# Reshaping a minibinder for glycine cleavage system protein H

A phenylalanine sits on a strand of glycine cleavage system protein H from Poribacteria bacterium, with a valine and a glutamate nearby. This patch is the target of an 89-residue helical minibinder.

Target: MQLLSGIKYTKTHEWIIVTDEINWIATMGIAERVQLIHGDIVFIEMAVIGDEFEAEEIIGQINVVSGETIPIHIPVTGEVIEINELIEENVDVINQSPEGDGWVLKIAFESSVEFESLMDQDDYDMYEEDSDLDPEYLDDDEYDE

Starting binder: RRERREREKEERRERMFQILPKKFPYYLKEYKEAKSEKGGGDNPEFTEEIKQIMKVYLELMKKYAENNPENQKILDSLTKEFKDVVFQQ

Backbone model:
Amino acid sequence: MQLLSGIKYTKTHEWIIVTDEINWIATMGIAERVQLIHGDIVFIEMAVIGDEFEAEEIIGQINVVSGETIPIHIPVTGEVIEINELIEENVDVINQSPEGDGWVLKIAFESSVEFESLMDQDDYDMYEEDSDLDPEYLDDDEYDE
Amino acid sequence: RRERREREKEERRERMFQILPKKFPYYLKEYKEAKSEKGGGDNPEFTEEIKQIMKVYLELMKKYAENNPENQKILDSLTKEFKDVVFQQ
């Protein structure tokens, strides 16, 4: 089992994967689930190269076809070192390949513990099922009595 | 530093404003073509979606043109074109 390997997800539907283990560089983007919930992304505003953030800070936003604005959070503490120029010119790259060519940022990150604490694919799939089934545990309130 | 970060924020705003007006005409063209109905321009859900995208773009341009009179003039021109096309049907 190799540390710092595999795609990870956040509860706010960002994905991240380590793409350079030697220099501690990760690539992140927006999970496909965002489009399934909110519809196609029509615009994105991202942080700039050199910005530093702590995990879970808001680093940008997307706008979807409904007019909603959805914040983007950084999955791990780090510095933005690269921005995907393709998505600045054509945001549809995200809609077409959200977890591939539609990557958004590269981050020089600091903590393997932060990365390993994120959800792997199995955790994320489970998280999505709970969110979809959000039963509230409350059987509503209605007993027959 | 703070001054460098302020300059970079201004550069980002300008870059975003450059992108939006370049893409807006594409959506306007798609709207016009859908309304001209070459054999079926009767898809109101599609044309409403395009209209919504254009509205999103105008609102974003409002945000990024703030305090920039030249960009405000561009926004005013595109807003007029939007209204002429969307409300003349």

Every structure here, and every gain or loss, comes from computation rather than measurement.

The binder's first two helices meet at that phenylalanine, target F43. Each round applies a set of mutations to the running best, initially the starting binder, and is compared with it. Residues belong to the binder unless marked as the target's.

## Round 1

Problem: What does L20T+K23Q+I53V do to the starting binder?

Solution: It is predicted to destabilize the complex greatly. L20 on helix 1 rests against target F43, I53 on helix 2 covers target V42 and V65, and K23 only grazes the region around target E89. Shrinking both hydrophobic side chains may thin the interface, but the variant cannot be placed reliably, so its contacts are unknown.

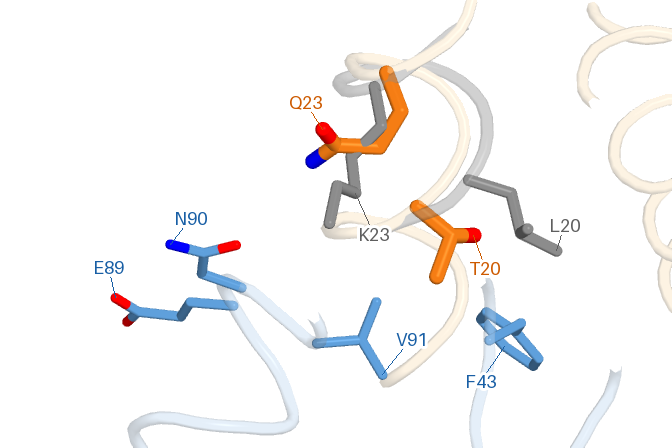
K23Q and L20T, overlaid on the earlier pose near target F43 and E89, with old side chains gray, new ones orange and target residues blue. The close-ups each come from a single predicted structure, whose polar contacts are dashed; the discussion ignores those that don't recur across predictions.

## Round 2

Problem: How does E8D+L20V+Y57F fare?

Solution: The trio is predicted to destabilize the complex. Y57 on helix 2 lies against target V42 and hydrogen-bonds to its backbone through a hydroxyl that phenylalanine lacks. Valine shortens the side chain facing target F43, while E8 hardly reaches the target. The new binding geometry is uncertain, and no single mutation can be blamed.

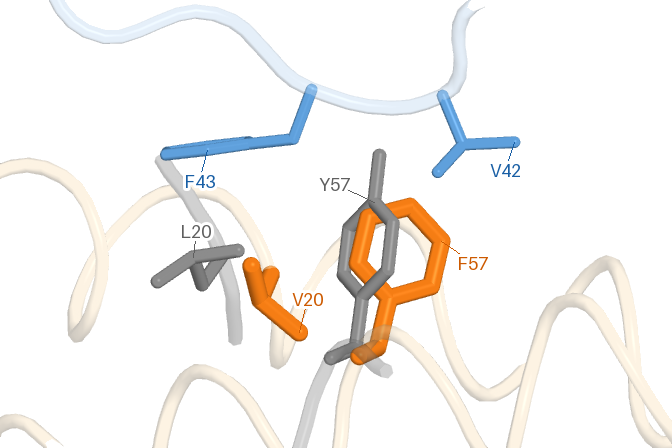
Y57F and L20V beside target V42 and F43.

## Round 3

Problem: What follows from E8R+M16V+L60Y?

Solution: A large destabilization is predicted. M16 on helix 1 and L60 on helix 2 both touch target F43, and L60 also meets target N63. Valine has less reach than methionine, tyrosine needs more room than leucine, and E8R reverses a peripheral charge. No dependable pose shows which matters.

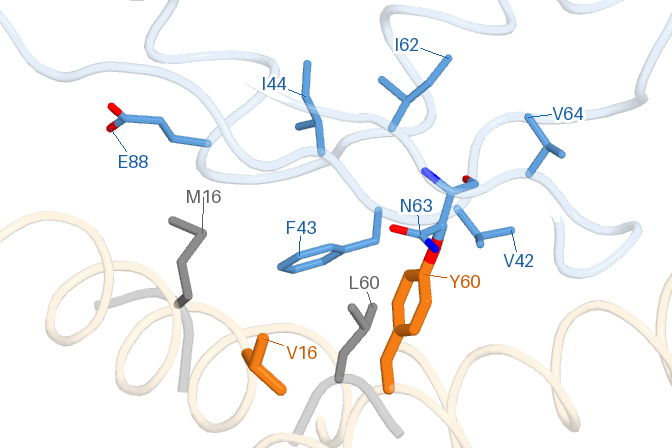
L60Y and M16V around target F43, N63 and E88.

## Round 4

Problem: Where does R15I+L20M+L60W lead?

Solution: These mutations are predicted to destabilize the complex severely. R15 on helix 1 forms a salt bridge with target E88, which isoleucine cannot make. The other two alter the cover over target F43, where tryptophan may be too bulky, though the variant's placement is unresolved.

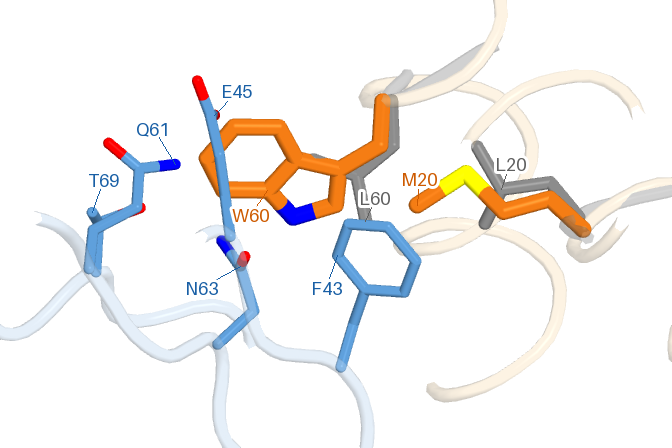
L60W and L20M, overlaid on the earlier pose near target F43, E45 and N63.

## Round 5

Problem: What is the effect of E8L+E49N+L60F?

Solution: The model predicts a far less stable complex. E49 on helix 2 leans on target V65, which the shorter asparagine may not reach, and E8L removes a charge at the rim. No trustworthy pose emerges. Every aromatic tried at position 60 has now been in a losing set, hinting that a ring fits poorly between target F43 and N63.

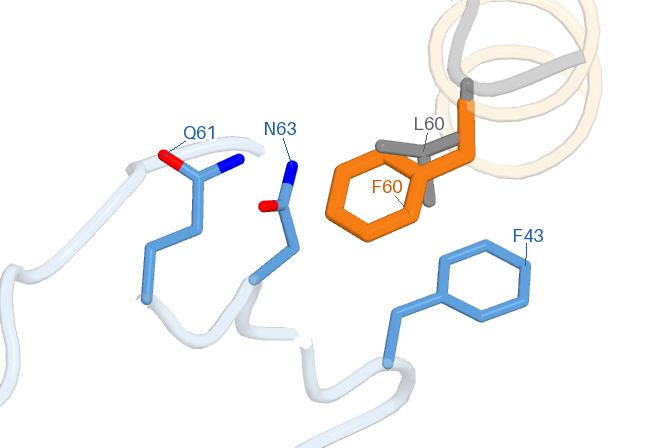
L60F beside target F43, Q61 and N63.

## Round 6

Problem: How does L20A+F46T+E49Y+L60M compare?

Solution: It is predicted to stabilize the complex and becomes the running best. Y49 keeps the contact with target V65 and adds a hydrogen bond to target D40, plausibly a better neighbor for tyrosine than for a negative glutamate. Flexible M60 still touches target F43 and N63, and V56 now meets target V42.

A20 gives up its contact with target F43, so that contact is dispensable here. Position 46 has no lasting target contact before or after. All four mutations carry forward and share the credit.

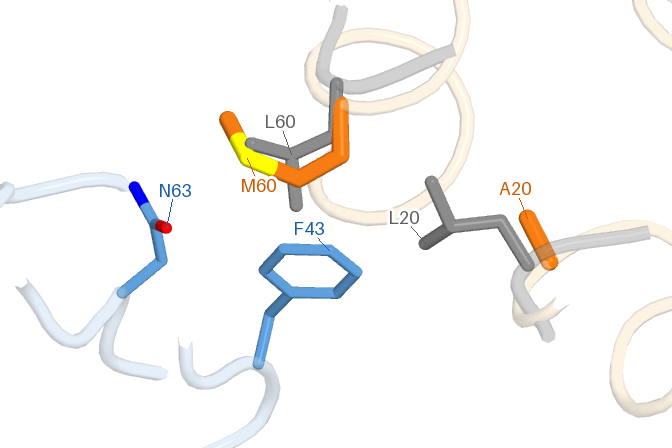
L60M and L20A near target F43 and N63.

## Round 7

Problem: What does E8H+K23Q+Y49R do to the new running best?

Solution: It is predicted to destabilize the complex sharply. K23 now hydrogen-bonds to the backbone of target E89, and glutamine is shorter and uncharged. Arginine at 49 could in principle pair with target D40, but may cover target V65 less well than a ring. E8 only brushes target I49. Without a credible pose, these remain guesses.

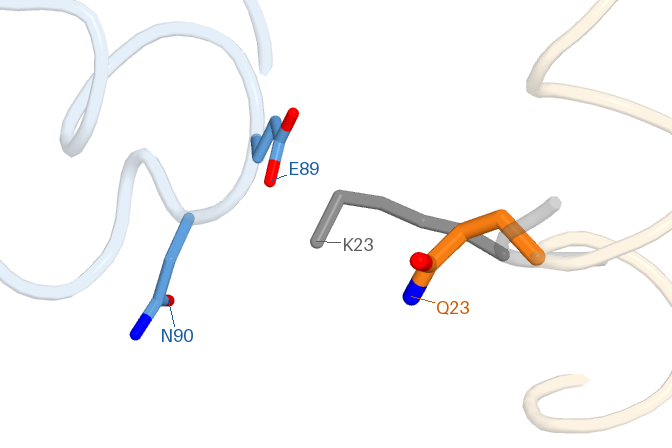
K23Q, overlaid on the earlier pose beside target E89 and N90.

## Round 8

Problem: What comes of R15Q+V56A+Y57L+Y64V?

Solution: Predicted stability falls steeply. Glutamine cannot keep the salt bridge to target E88. On helix 2, V56 touches target V42, Y57 spans target V42 and F43, and Y64 touches target F43 while hydrogen-bonding to target E45. The smaller replacements remove both hydroxyls and much hydrophobic surface, which may be why the variant finds no clear placement.

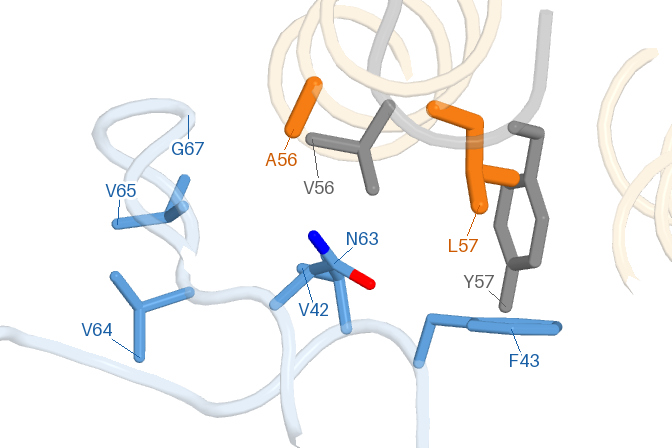
V56A and Y57L near target V42, F43 and V65.

## Round 9

Problem: How does the complex respond to R15G+M16L+V56I?

Solution: The set is predicted to destabilize it heavily. Glycine removes the charge facing target E88 and tends to loosen helices. Leucine adds a branch where M16 contacts target F43 and E88, and isoleucine adds bulk against target V42. The resulting pose is too uncertain to separate these effects.

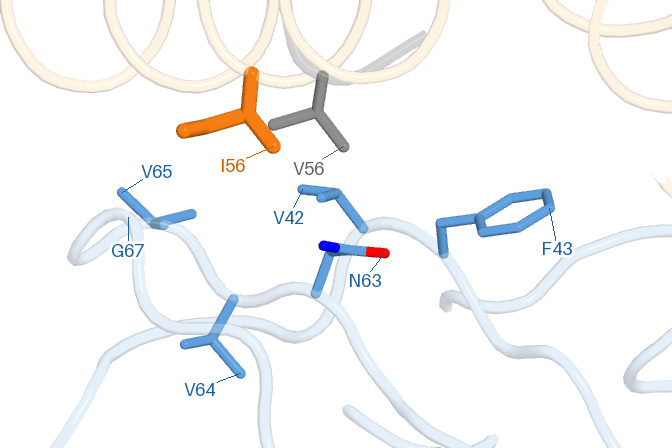
V56I near target V42, N63 and V65.

## Round 10

Problem: What happens to helix 1 with R5Y+R15F+I19F?

Solution: The change is predicted to destabilize the complex substantially. R5 skims target G50 and D51, R15 pairs with target E88, and I19 sits against target F43. Losing two positive charges probably suits this acidic surface poorly, and the ring at 19 may crowd the interface. The new contacts cannot be read reliably.

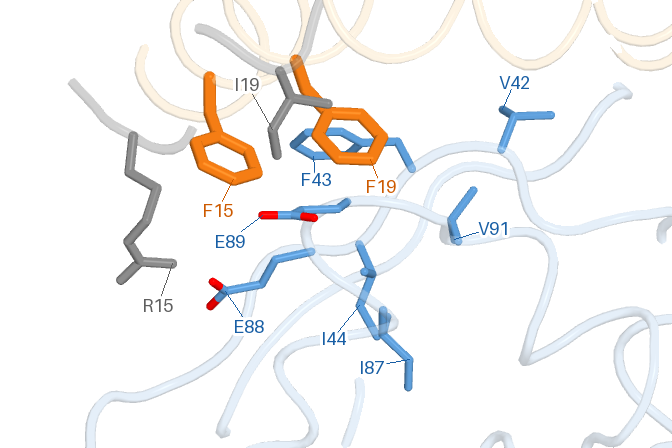
I19F and R15F near target F43, E88 and E89.

## Round 11

Problem: What does I19F+Q52M+K63A bring?

Solution: A much less stable complex is predicted. Alanine cannot replace the salt bridge from K63 on helix 2 to target E45, and Q52M changes a polar side chain lying against target V65. I19F again puts a ring next to target F43, though never in isolation, and the model settles on no convincing arrangement.

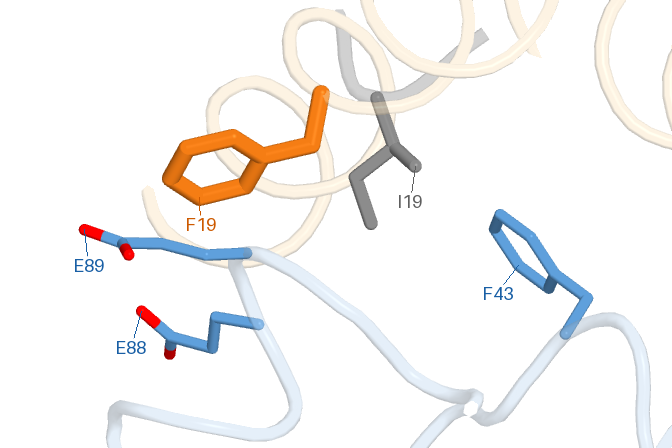
I19F beside target F43, E88 and E89.

## Round 12

Problem: How does R12L+Y27L+V56M perform?

Solution: It is predicted to destabilize the complex by a wide margin. R12 on helix 1 makes a salt bridge with target E45 and a hydrogen bond to the backbone of target M46, and leucine's side chain can do neither. Y27 scarcely meets target D92, while methionine lengthens the side chain at target V42. The pose is unreliable, so lost polar bonding is only a possible cause.

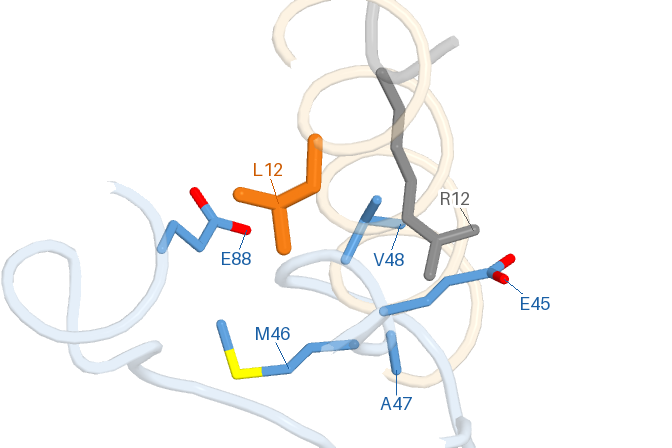
R12L, overlaid on the earlier pose near target E45, M46 and V48.

## Round 13

Problem: What results from M16Y+K22R+S36A, all on helix 1?

Solution: The combination is predicted to stabilize the complex, giving a new running best. Where M16 touched target F43 and E88, Y16 lies across target F43 and E45 and hydrogen-bonds to the backbone of target M46. R12 loses its own bond to that backbone, and Y64 now rests on target E45.

R22 forms a salt bridge with target E89, where K22 had no lasting contact. Position 36 stays off the interface. Tyrosine's mix of ring and hydroxyl is an appealing explanation, but all three mutations advance together.

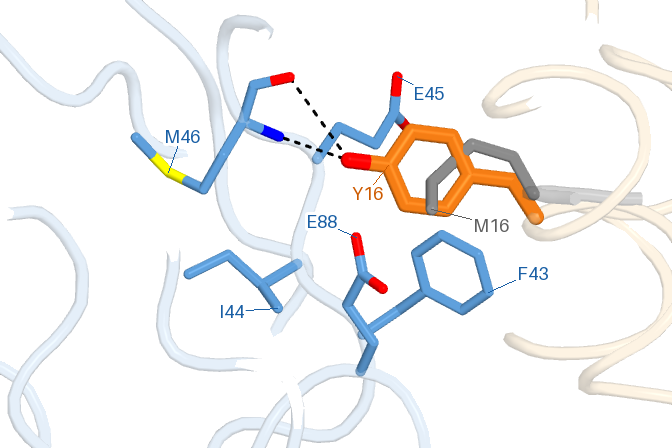
M16Y among target F43, E45 and M46.

## Round 14

Problem: What difference does Y16H+R22F+I53V make?

Solution: It is predicted to destabilize the complex considerably. H16 still touches target F43 but loses target E45 and the bond to target M46, suggesting that histidine is too short. F22 drops the salt bridge with target E89, while V53 keeps its contact with target V42.

The effects spread. I19 and Y57 leave target F43 as Y64 moves onto it, and K23 loses its bond to target E89.

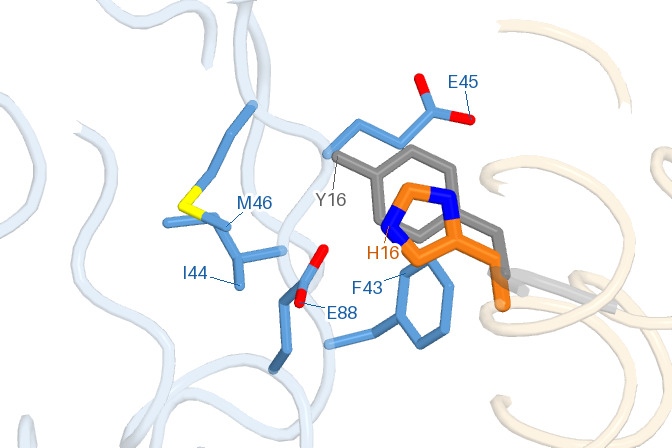
Y16H among target F43, E45 and M46.

## Round 15

Problem: Where does Y57F+Y64H+I74E leave the design?

Solution: The complex is predicted to be more stable, and all three mutations join the running best. By now Y57 no longer hydrogen-bonds to target V42, and F57 preserves its contacts with target V42 and F43. The hydroxyl may have become expendable since round 2, although the accompanying mutations also differ.

H64 keeps the hydrogen bond to target E45 but no longer lies against it. Position 74, on helix 3, stays clear of the target. These contacts do not explain the gain.

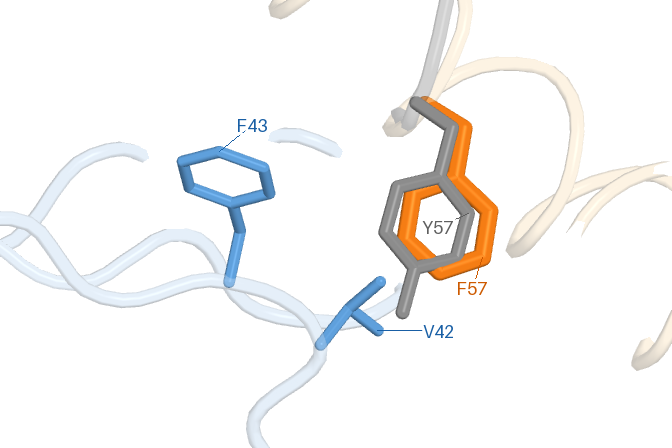
Y57F beside target V42 and F43.

## Round 16

Problem: What is the outcome of R5P+R15M+Y49L?

Solution: This set is predicted to destabilize the complex strongly. Y49 touches target D40 and V65, and leucine cannot keep its hydrogen bond to the aspartate. R5 has no stable contact at this stage and R15 only grazes target E88, but replacing them removes positive charge, and proline can disrupt a helix. The variant's placement remains in doubt.

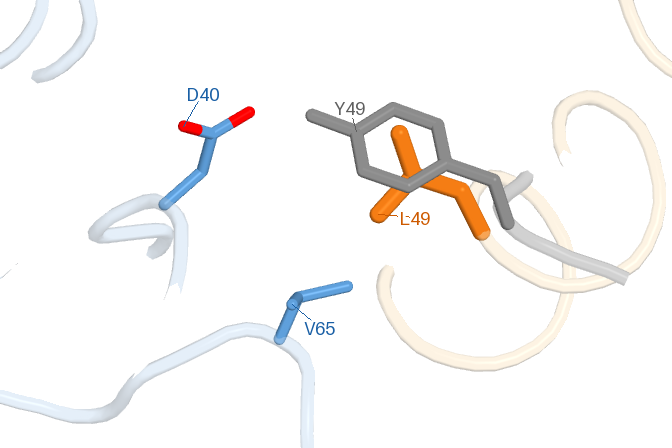
Y49L, overlaid on the earlier pose beside target D40 and V65.

## Round 17

Problem: How does K9R+R12Q+N67E turn out?

Solution: It is predicted to stabilize the complex and becomes the running best. Unlike K9, R9 engages the target, lying on target V48 and forming a salt bridge with target D51. R12 had been left touching only target V48, whereas Q12 hydrogen-bonds to the backbone of target M46 and A47.

R5 gains contact with target G50, and loop position 67 stays off the interface. Together the changes probably secure the start of helix 1.

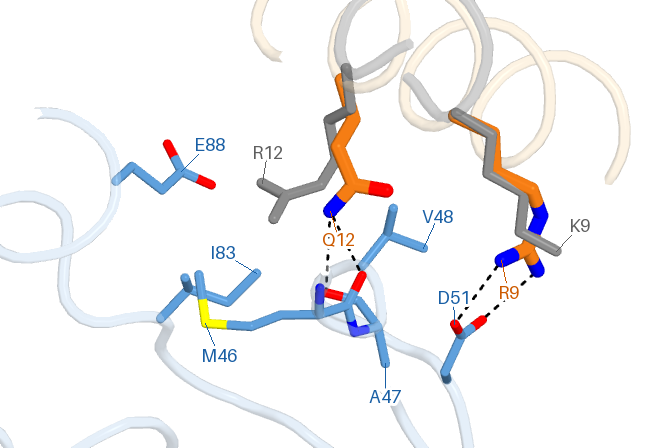
R12Q and K9R near target M46, A47, V48 and D51.

## What the target wants

The best design overall comes from round 17 and includes the mutations of rounds 6, 13 and 15. It is predicted to form a far more stable complex than the starting binder, with a confidently modelled interface.

Final binder: RRERREREREEQRERYFQIAPRKFPYYLKEYKEAKAEKGGGDNPETTEYIKQIMKVFLEMMKKHAEENPENQKELDSLTKEFKDVVFQQ

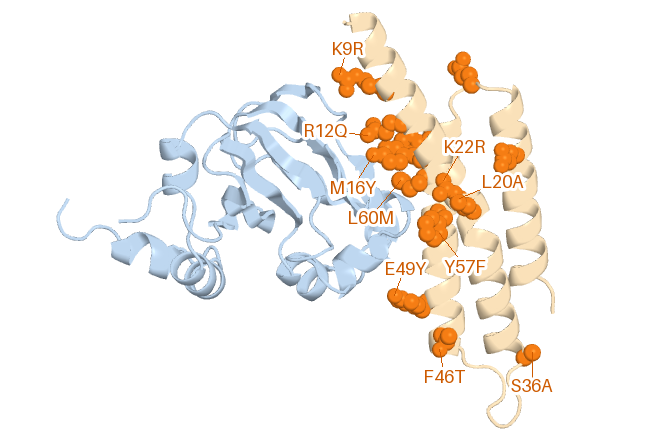
The final complex, with the target pale blue, the binder pale orange and side chains that differ from the start as orange spheres.

The predictions favor a fitted hydrophobic center, with Y16, I19, F57 and M60 around target F43, and I53, V56 and F57 over target V42. Tyrosine suits positions 16 and 49, where the ring covers target surface and the hydroxyl bonds to the backbone of target M46 or to target D40, respectively.

At the acidic rim, they favor positive side chains: R5 and R9 for target D51, R15 for target E88, K23 by target E89, and K63 for target E45. Polar Q12 and H64 supply hydrogen bonds to the target's M46 and A47 backbone and to its E45. R22 is retained, though its salt bridge is absent from the final model.

Since no mutation is tested alone, the cautions are tentative. The predictions argue against aromatics at 19 or 60, resizing V56, shortening I53, and replacing Y16 or Y49 with side chains unable to keep both their hydrophobic contact and their hydrogen bond. They also discourage removing the positive charge at 5, 15, 23 or 63.